Designing a nanobody against a thioredoxin family protein

The target is a thioredoxin family protein from a Thermoleophilia bacterium.

Target sequence: MSHVLVFFHSATCGHSRRMDSVVDHFMRTHRGRLKVAKVELVERSDLAARFNVESGPTLLLLENLQEVARLEGRRTLPDIKEVFEPLLGIEPATASVELAGAC

Starting nanobody, numbered sequentially along the chain: QVQLQESGGGLVQAGGSLRLSCAASGRTISKYAMGWFRQAPGKEREFVAAVTASGGSTYYADSVKGRFTISRDNAKNTVFLQMNSLKPEDTAVYYCAGSRPNVYSIVPRLYDYWGKGTQVTVSS

Every structure and every effect on binding described here is a computational prediction, not a measurement.

With S54Y in CDR2 and N102K in CDR3, is the binder predicted to become less sticky toward the target? Yes, less sticky than the incumbent, the best design so far, which here is the starting sequence. The binder's Ser54 only grazes target Glu72, while its Asn102 forms a backbone-to-backbone hydrogen bond with that residue. The variant has no reliable pose, and neither mutation can be blamed separately.

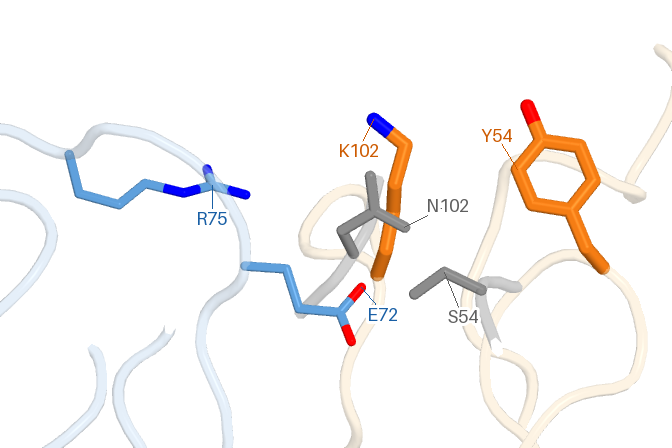
S54Y and N102K, laid onto the earlier pose near target Glu72 and Arg75, with old side chains gray, new ones orange and target residues blue. The close-ups each come from a single predicted structure, whose polar contacts are dashed; the text goes by what most predictions agree on, which may be fewer bonds.

How should Y104W, in CDR3, rank against the incumbent in predicted binding? Above it, so Trp104 is carried forward. Like tyrosine, the tryptophan lies against the target strand from Glu67 to Arg70 and pairs its backbone with that of Arg70. A hydrogen bond to the backbone of Glu67 gives way to one with its side chain, and binder Asn102 gains a hydrogen bond to target Glu72. The broader ring, whose NH can donate to a carboxylate, probably suits this strand better.

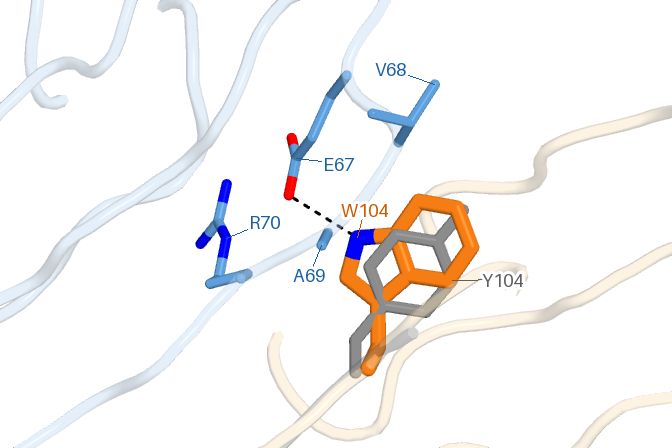
Y104W beside target Glu67, Val68, Ala69 and Arg70.

Is the CDR3 pair W104E and L110M expected to harm or help the complex? It is harmful, and no trustworthy pose emerges. In the incumbent, Trp104 covers the target strand and Leu110 rests on Glu82 and Val83 of a target helix. Replacing a ring with an acid beside target Glu67 is a plausible cause, though the methionine may contribute.

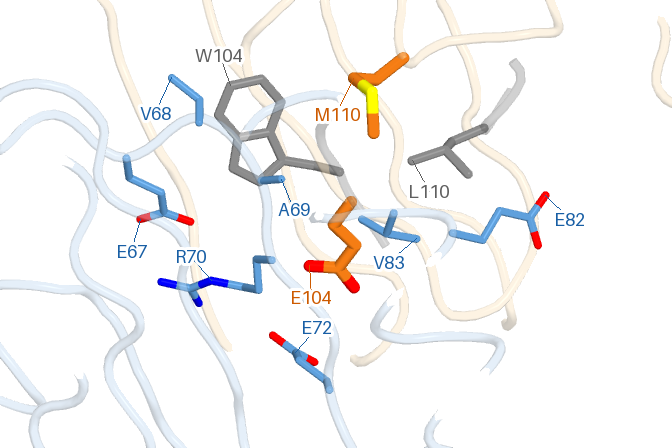
W104E and L110M with target Glu67 to Arg70, Glu82 and Val83.

Does S105V, in CDR3, make the binder less sticky in the model? Yes, much less. Ser105 just brushes target Val68, Ala69 and Leu87, and the valine variant cannot be placed with confidence. Such greasy neighbors might seem to invite valine, but there may be too little room, or the loop's shape may depend on serine.

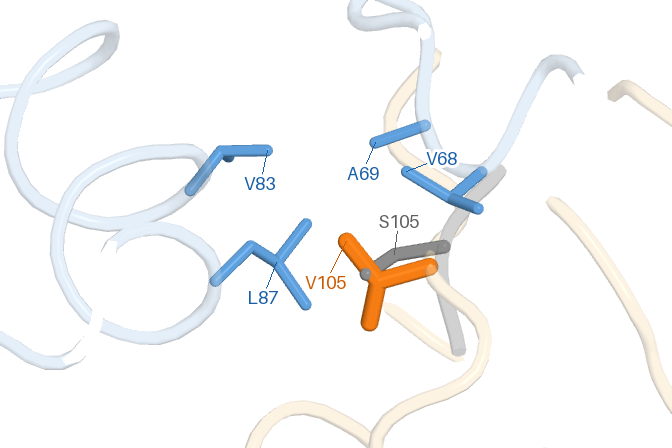
S105V near target Val68, Ala69, Val83 and Leu87.

Where does Y59K, in CDR2, rank in predicted binding? Far below the incumbent. Tyr59 leans on target Glu67 and hydrogen-bonds to it, whereas the lysine variant has no dependable pose. A positive charge looks like a natural partner for glutamate, so these contacts do not readily explain the drop.

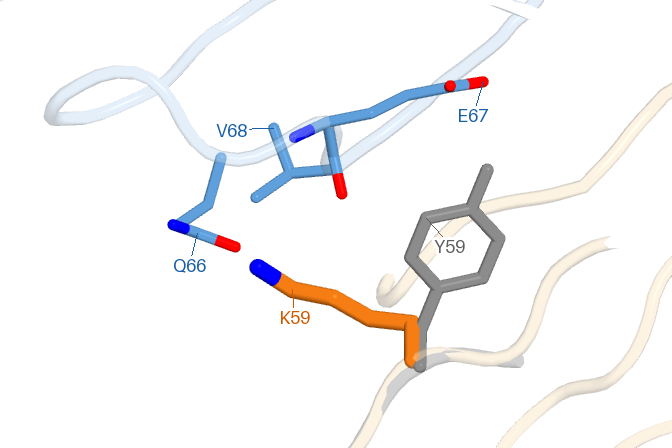
Y59K, laid onto the earlier pose beside target Gln66, Glu67 and Val68.

Is Y59N predicted to harm or help the complex? Neither; it is roughly neutral, and the incumbent stays. In place of tyrosine's contacts with target Glu67, asparagine hydrogen-bonds to Gln66 and to the Glu67 backbone. Elsewhere, binder Ser57 loses its hydrogen bond to target Asn52, and binder Asn102 loses one to Glu72. The gains and losses appear to cancel.

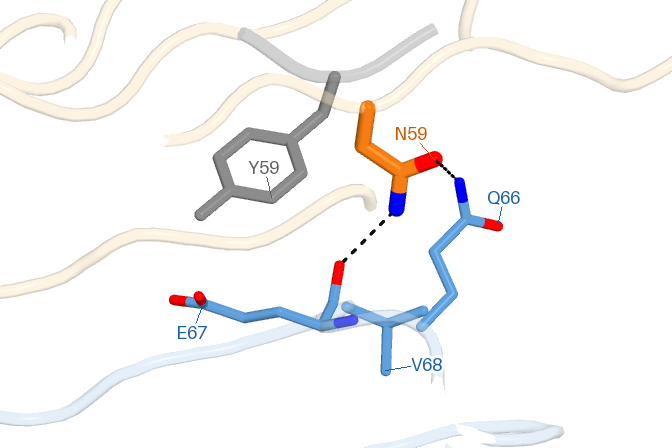
Y59N beside target Gln66, Glu67 and Val68.

With R100Y in CDR3, is the binder expected to become less sticky? Yes, by a wide margin. Arg100 forms a salt bridge with Glu82 on the target helix, and the tyrosine variant yields no convincing pose. The lost charge pair may matter, but so may the awkward fit of a rigid ring where a flexible chain sat.

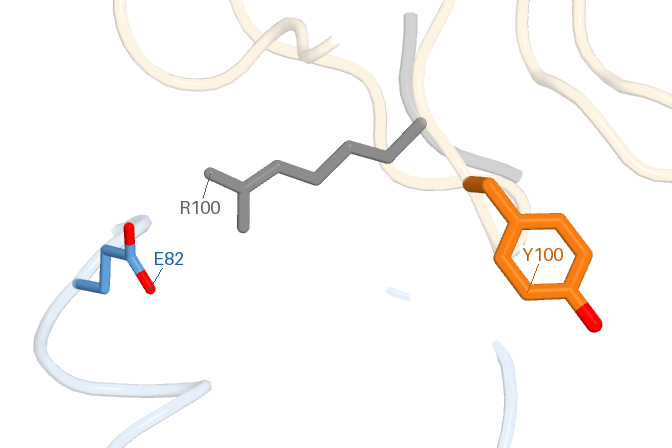
R100Y beside target Glu82.

How should W104F rank against the incumbent in modelled binding? Far below it, with no reliable pose. Phenylalanine is still aromatic, but it is smaller than tryptophan and cannot donate a side-chain hydrogen bond. Both Tyr104 and Trp104 bond to target Glu67 while covering the strand, which suggests that this position needs a ring bearing a donor.

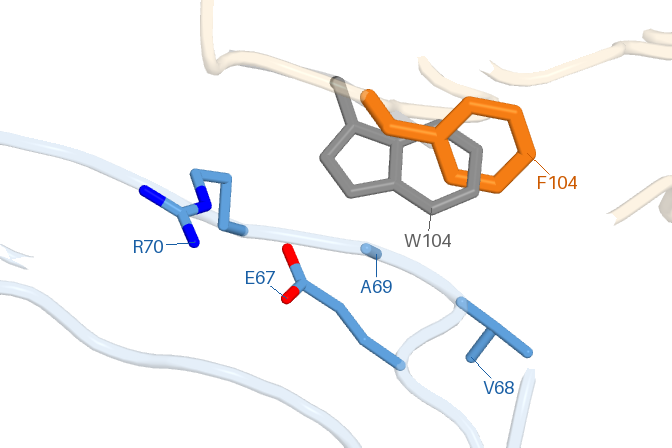
W104F beside target Glu67, Val68, Ala69 and Arg70.

Does the model find R100S harmful or helpful? Very harmful. The salt bridge from binder Arg100 to target Glu82 is again removed, and the pose becomes uncertain. Since serine is small, bulk alone cannot explain both losses here; a long, flexible, polar side chain may be what fits.

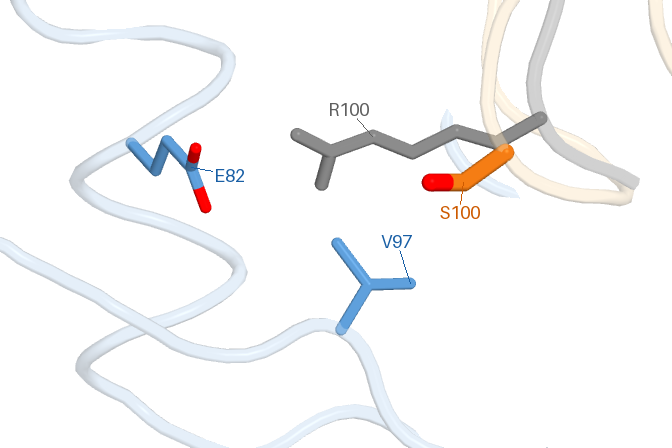
R100S with target Glu82 and Val97.

Is the S105E variant predicted to be less sticky? Yes, far less, and its placement is unresolved. Glutamate would bring a larger, charged group to where binder Ser105 lightly meets target Val68, Ala69 and Leu87. With valine also disfavored, limited space is a likelier shared explanation than polarity.

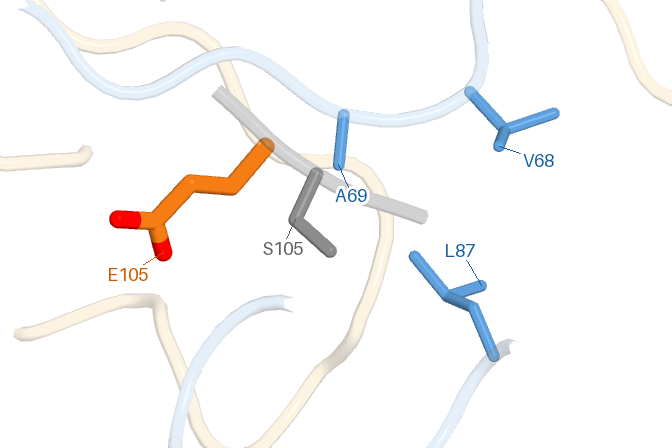
S105E, laid onto the earlier pose near target Val68, Ala69 and Leu87.

Where does V103D, in CDR3, stand in predicted binding? Below the incumbent. Val103 nestles against target Leu71 and Val83. Aspartate keeps the Leu71 contact and gains a salt bridge with target Arg75, but it loses Val83, and binder Leu110 comes away from Glu82 and Val83. The new charge pair apparently does not repay the lost packing against the helix.

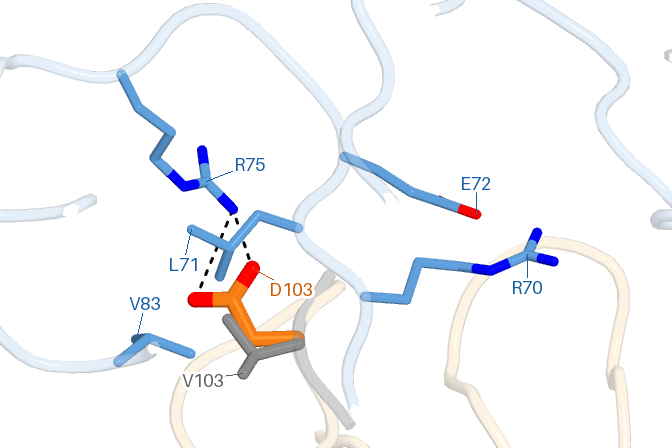
V103D among target Leu71, Glu72, Arg75 and Val83.

Is N102G expected to harm or help the complex? It helps greatly, and Gly102 joins Trp104 in the new incumbent. Asn102 touches target Glu72 and hydrogen-bonds to it through both side chain and backbone; glycine keeps only the backbone pairing. The contacts alone do not explain the gain, but glycine may let the loop meet the strand with less strain.

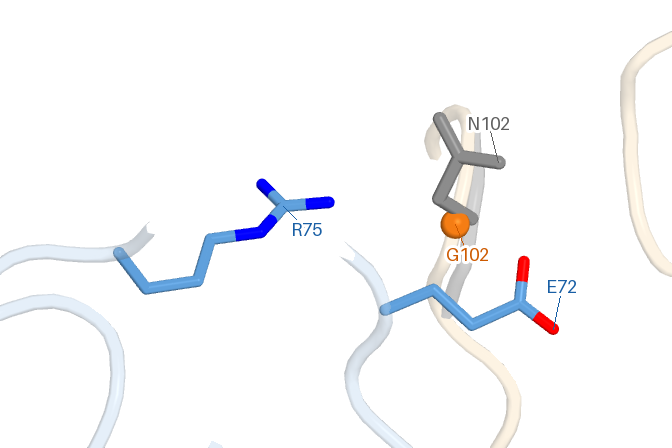
N102G beside target Glu72 and Arg75.

With Y59F and R100Q together, does the binder become less sticky in the model? No, it is about equally sticky, and neither mutation is kept. Phe59 still rests on target Glu67 without tyrosine's hydrogen bond, while Gln100 gives up the salt bridge to Glu82 and finds no lasting contact. Neither bond therefore seems essential, at least with Gly102 present. Glutamine may preserve something of arginine's long, polar character that tyrosine and serine lack.

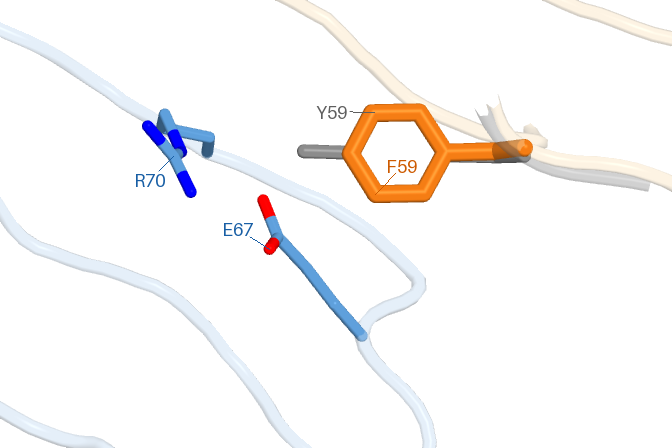
Y59F beside target Glu67 and Arg70.

How should the pair G102R and S105N rank in predicted binding? Far below the incumbent, without a credible pose. Binder Gly102 pairs its backbone with target Glu72, and Ser105 skims Val68, Ala69 and Leu87. Both positions gain bulk, so either could be responsible, and arginine's possible attraction to Glu72 does not rescue the pair.

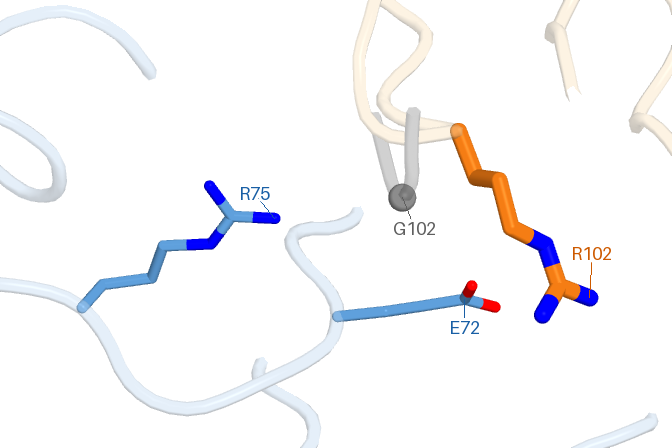
G102R beside target Glu72 and Arg75.

Are G102T and W104L together predicted to harm or help? They do severe harm, and the model cannot settle on a pose. Threonine adds a branched side chain where the binder's backbone meets target Glu72, and leucine removes the ring and donor that engage Glu67 to Arg70. Either could disturb the pairing with the strand.

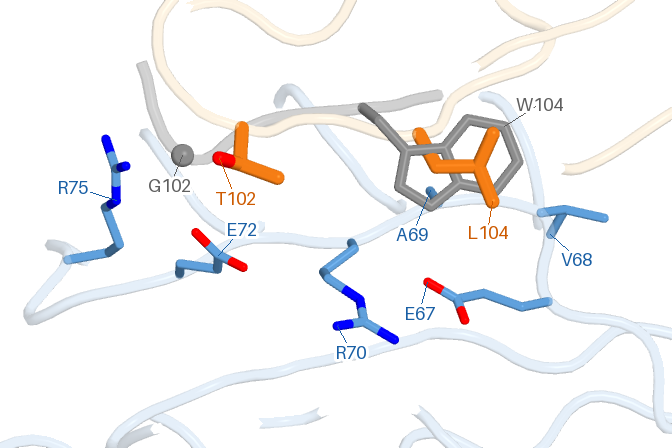
G102T and W104L, laid onto the earlier pose along target Glu67 to Arg70, Glu72 and Arg75.

With G102E and S105W, is the binder expected to become less sticky? Yes, much less, and the pose is again uncertain. Glutamate replaces the glycine paired with target Glu72, putting like charges close together, while tryptophan replaces the small serine near Val68, Ala69 and Leu87. Repulsion and crowding are both plausible, and this step cannot separate them.

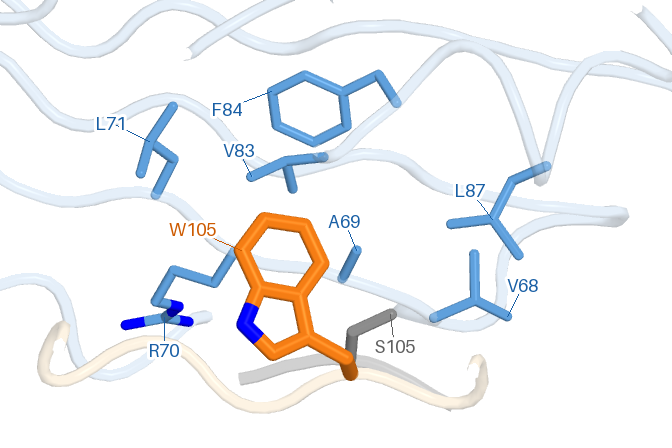
S105W, laid onto the earlier pose among target Val68, Ala69, Leu71, Val83 and Leu87.

Where does the CDR2 pair A53W and S54K rank in predicted binding? Above the incumbent, and both mutations are kept. Neither Ala53 nor Ser54 holds a steady contact in the incumbent. Trp53 now lies against target Arg70 and Glu72 and hydrogen-bonds to Glu72, while Lys54 only brushes target Asn52 and Glu54. The contacts point toward the tryptophan, but neither mutation is tested alone.

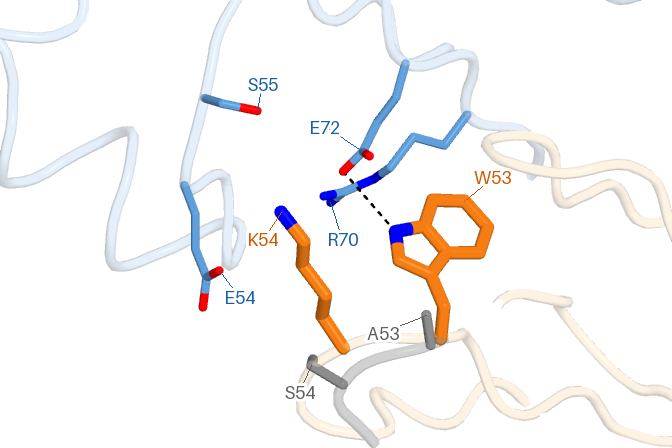
A53W and S54K near target Glu54, Ser55, Arg70 and Glu72.

The best design overall carries A53W, S54K, N102G and Y104W. It is predicted to bind far better than the starting nanobody, and its interface is modelled with confidence.

Final sequence: QVQLQESGGGLVQAGGSLRLSCAASGRTISKYAMGWFRQAPGKEREFVAAVTWKGGSTYYADSVKGRFTISRDNAKNTVFLQMNSLKPEDTAVYYCAGSRPGVWSIVPRLYDYWGKGTQVTVSS

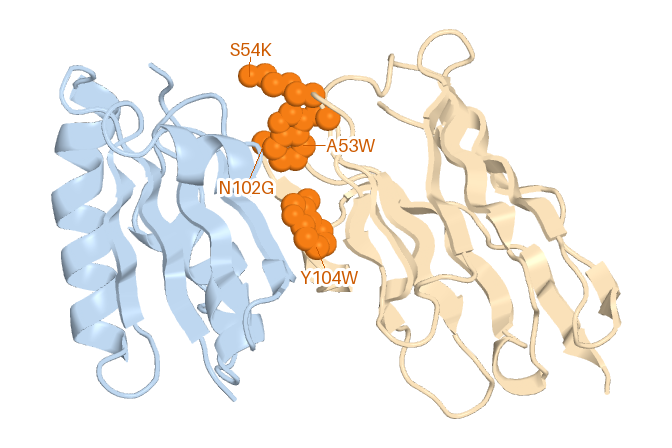
The final complex, with the target pale blue, the binder pale orange and the side chains that differ from the start as orange spheres.

The predictions favor a binder whose CDR3 runs along the target's strand, with the backbones of binder positions 102, 104 and 106 bonded to target Glu72, Arg70 and Val68. Position 104 does best with a large ring that donates a hydrogen bond to Glu67, tryptophan ahead of tyrosine. Glycine is preferred at 102, and the small serine at 105. On the target's helical surface, binder Ile106, Val107 and Leu110 supply hydrophobic contact with Glu82, Val83, Pro86 and Leu87, and valine is favored over aspartate at 103.

Around that core, the predictions favor a long polar side chain at binder position 100, either arginine facing target Glu82 or, in the one pairing tried, glutamine. Position 59 accepts tyrosine, asparagine or, in that same pairing, phenylalanine near target Glu67. Trp53 with Lys54 extends the interface over target Arg70 and Glu72. The changes to avoid are larger side chains at 105, phenylalanine at 104, tyrosine or serine at 100, lysine at 59, and a salt bridge gained at the cost of hydrophobic packing. Larger residues at 102 and nonaromatic ones at 104 also fare poorly, though they are seen only alongside other mutations.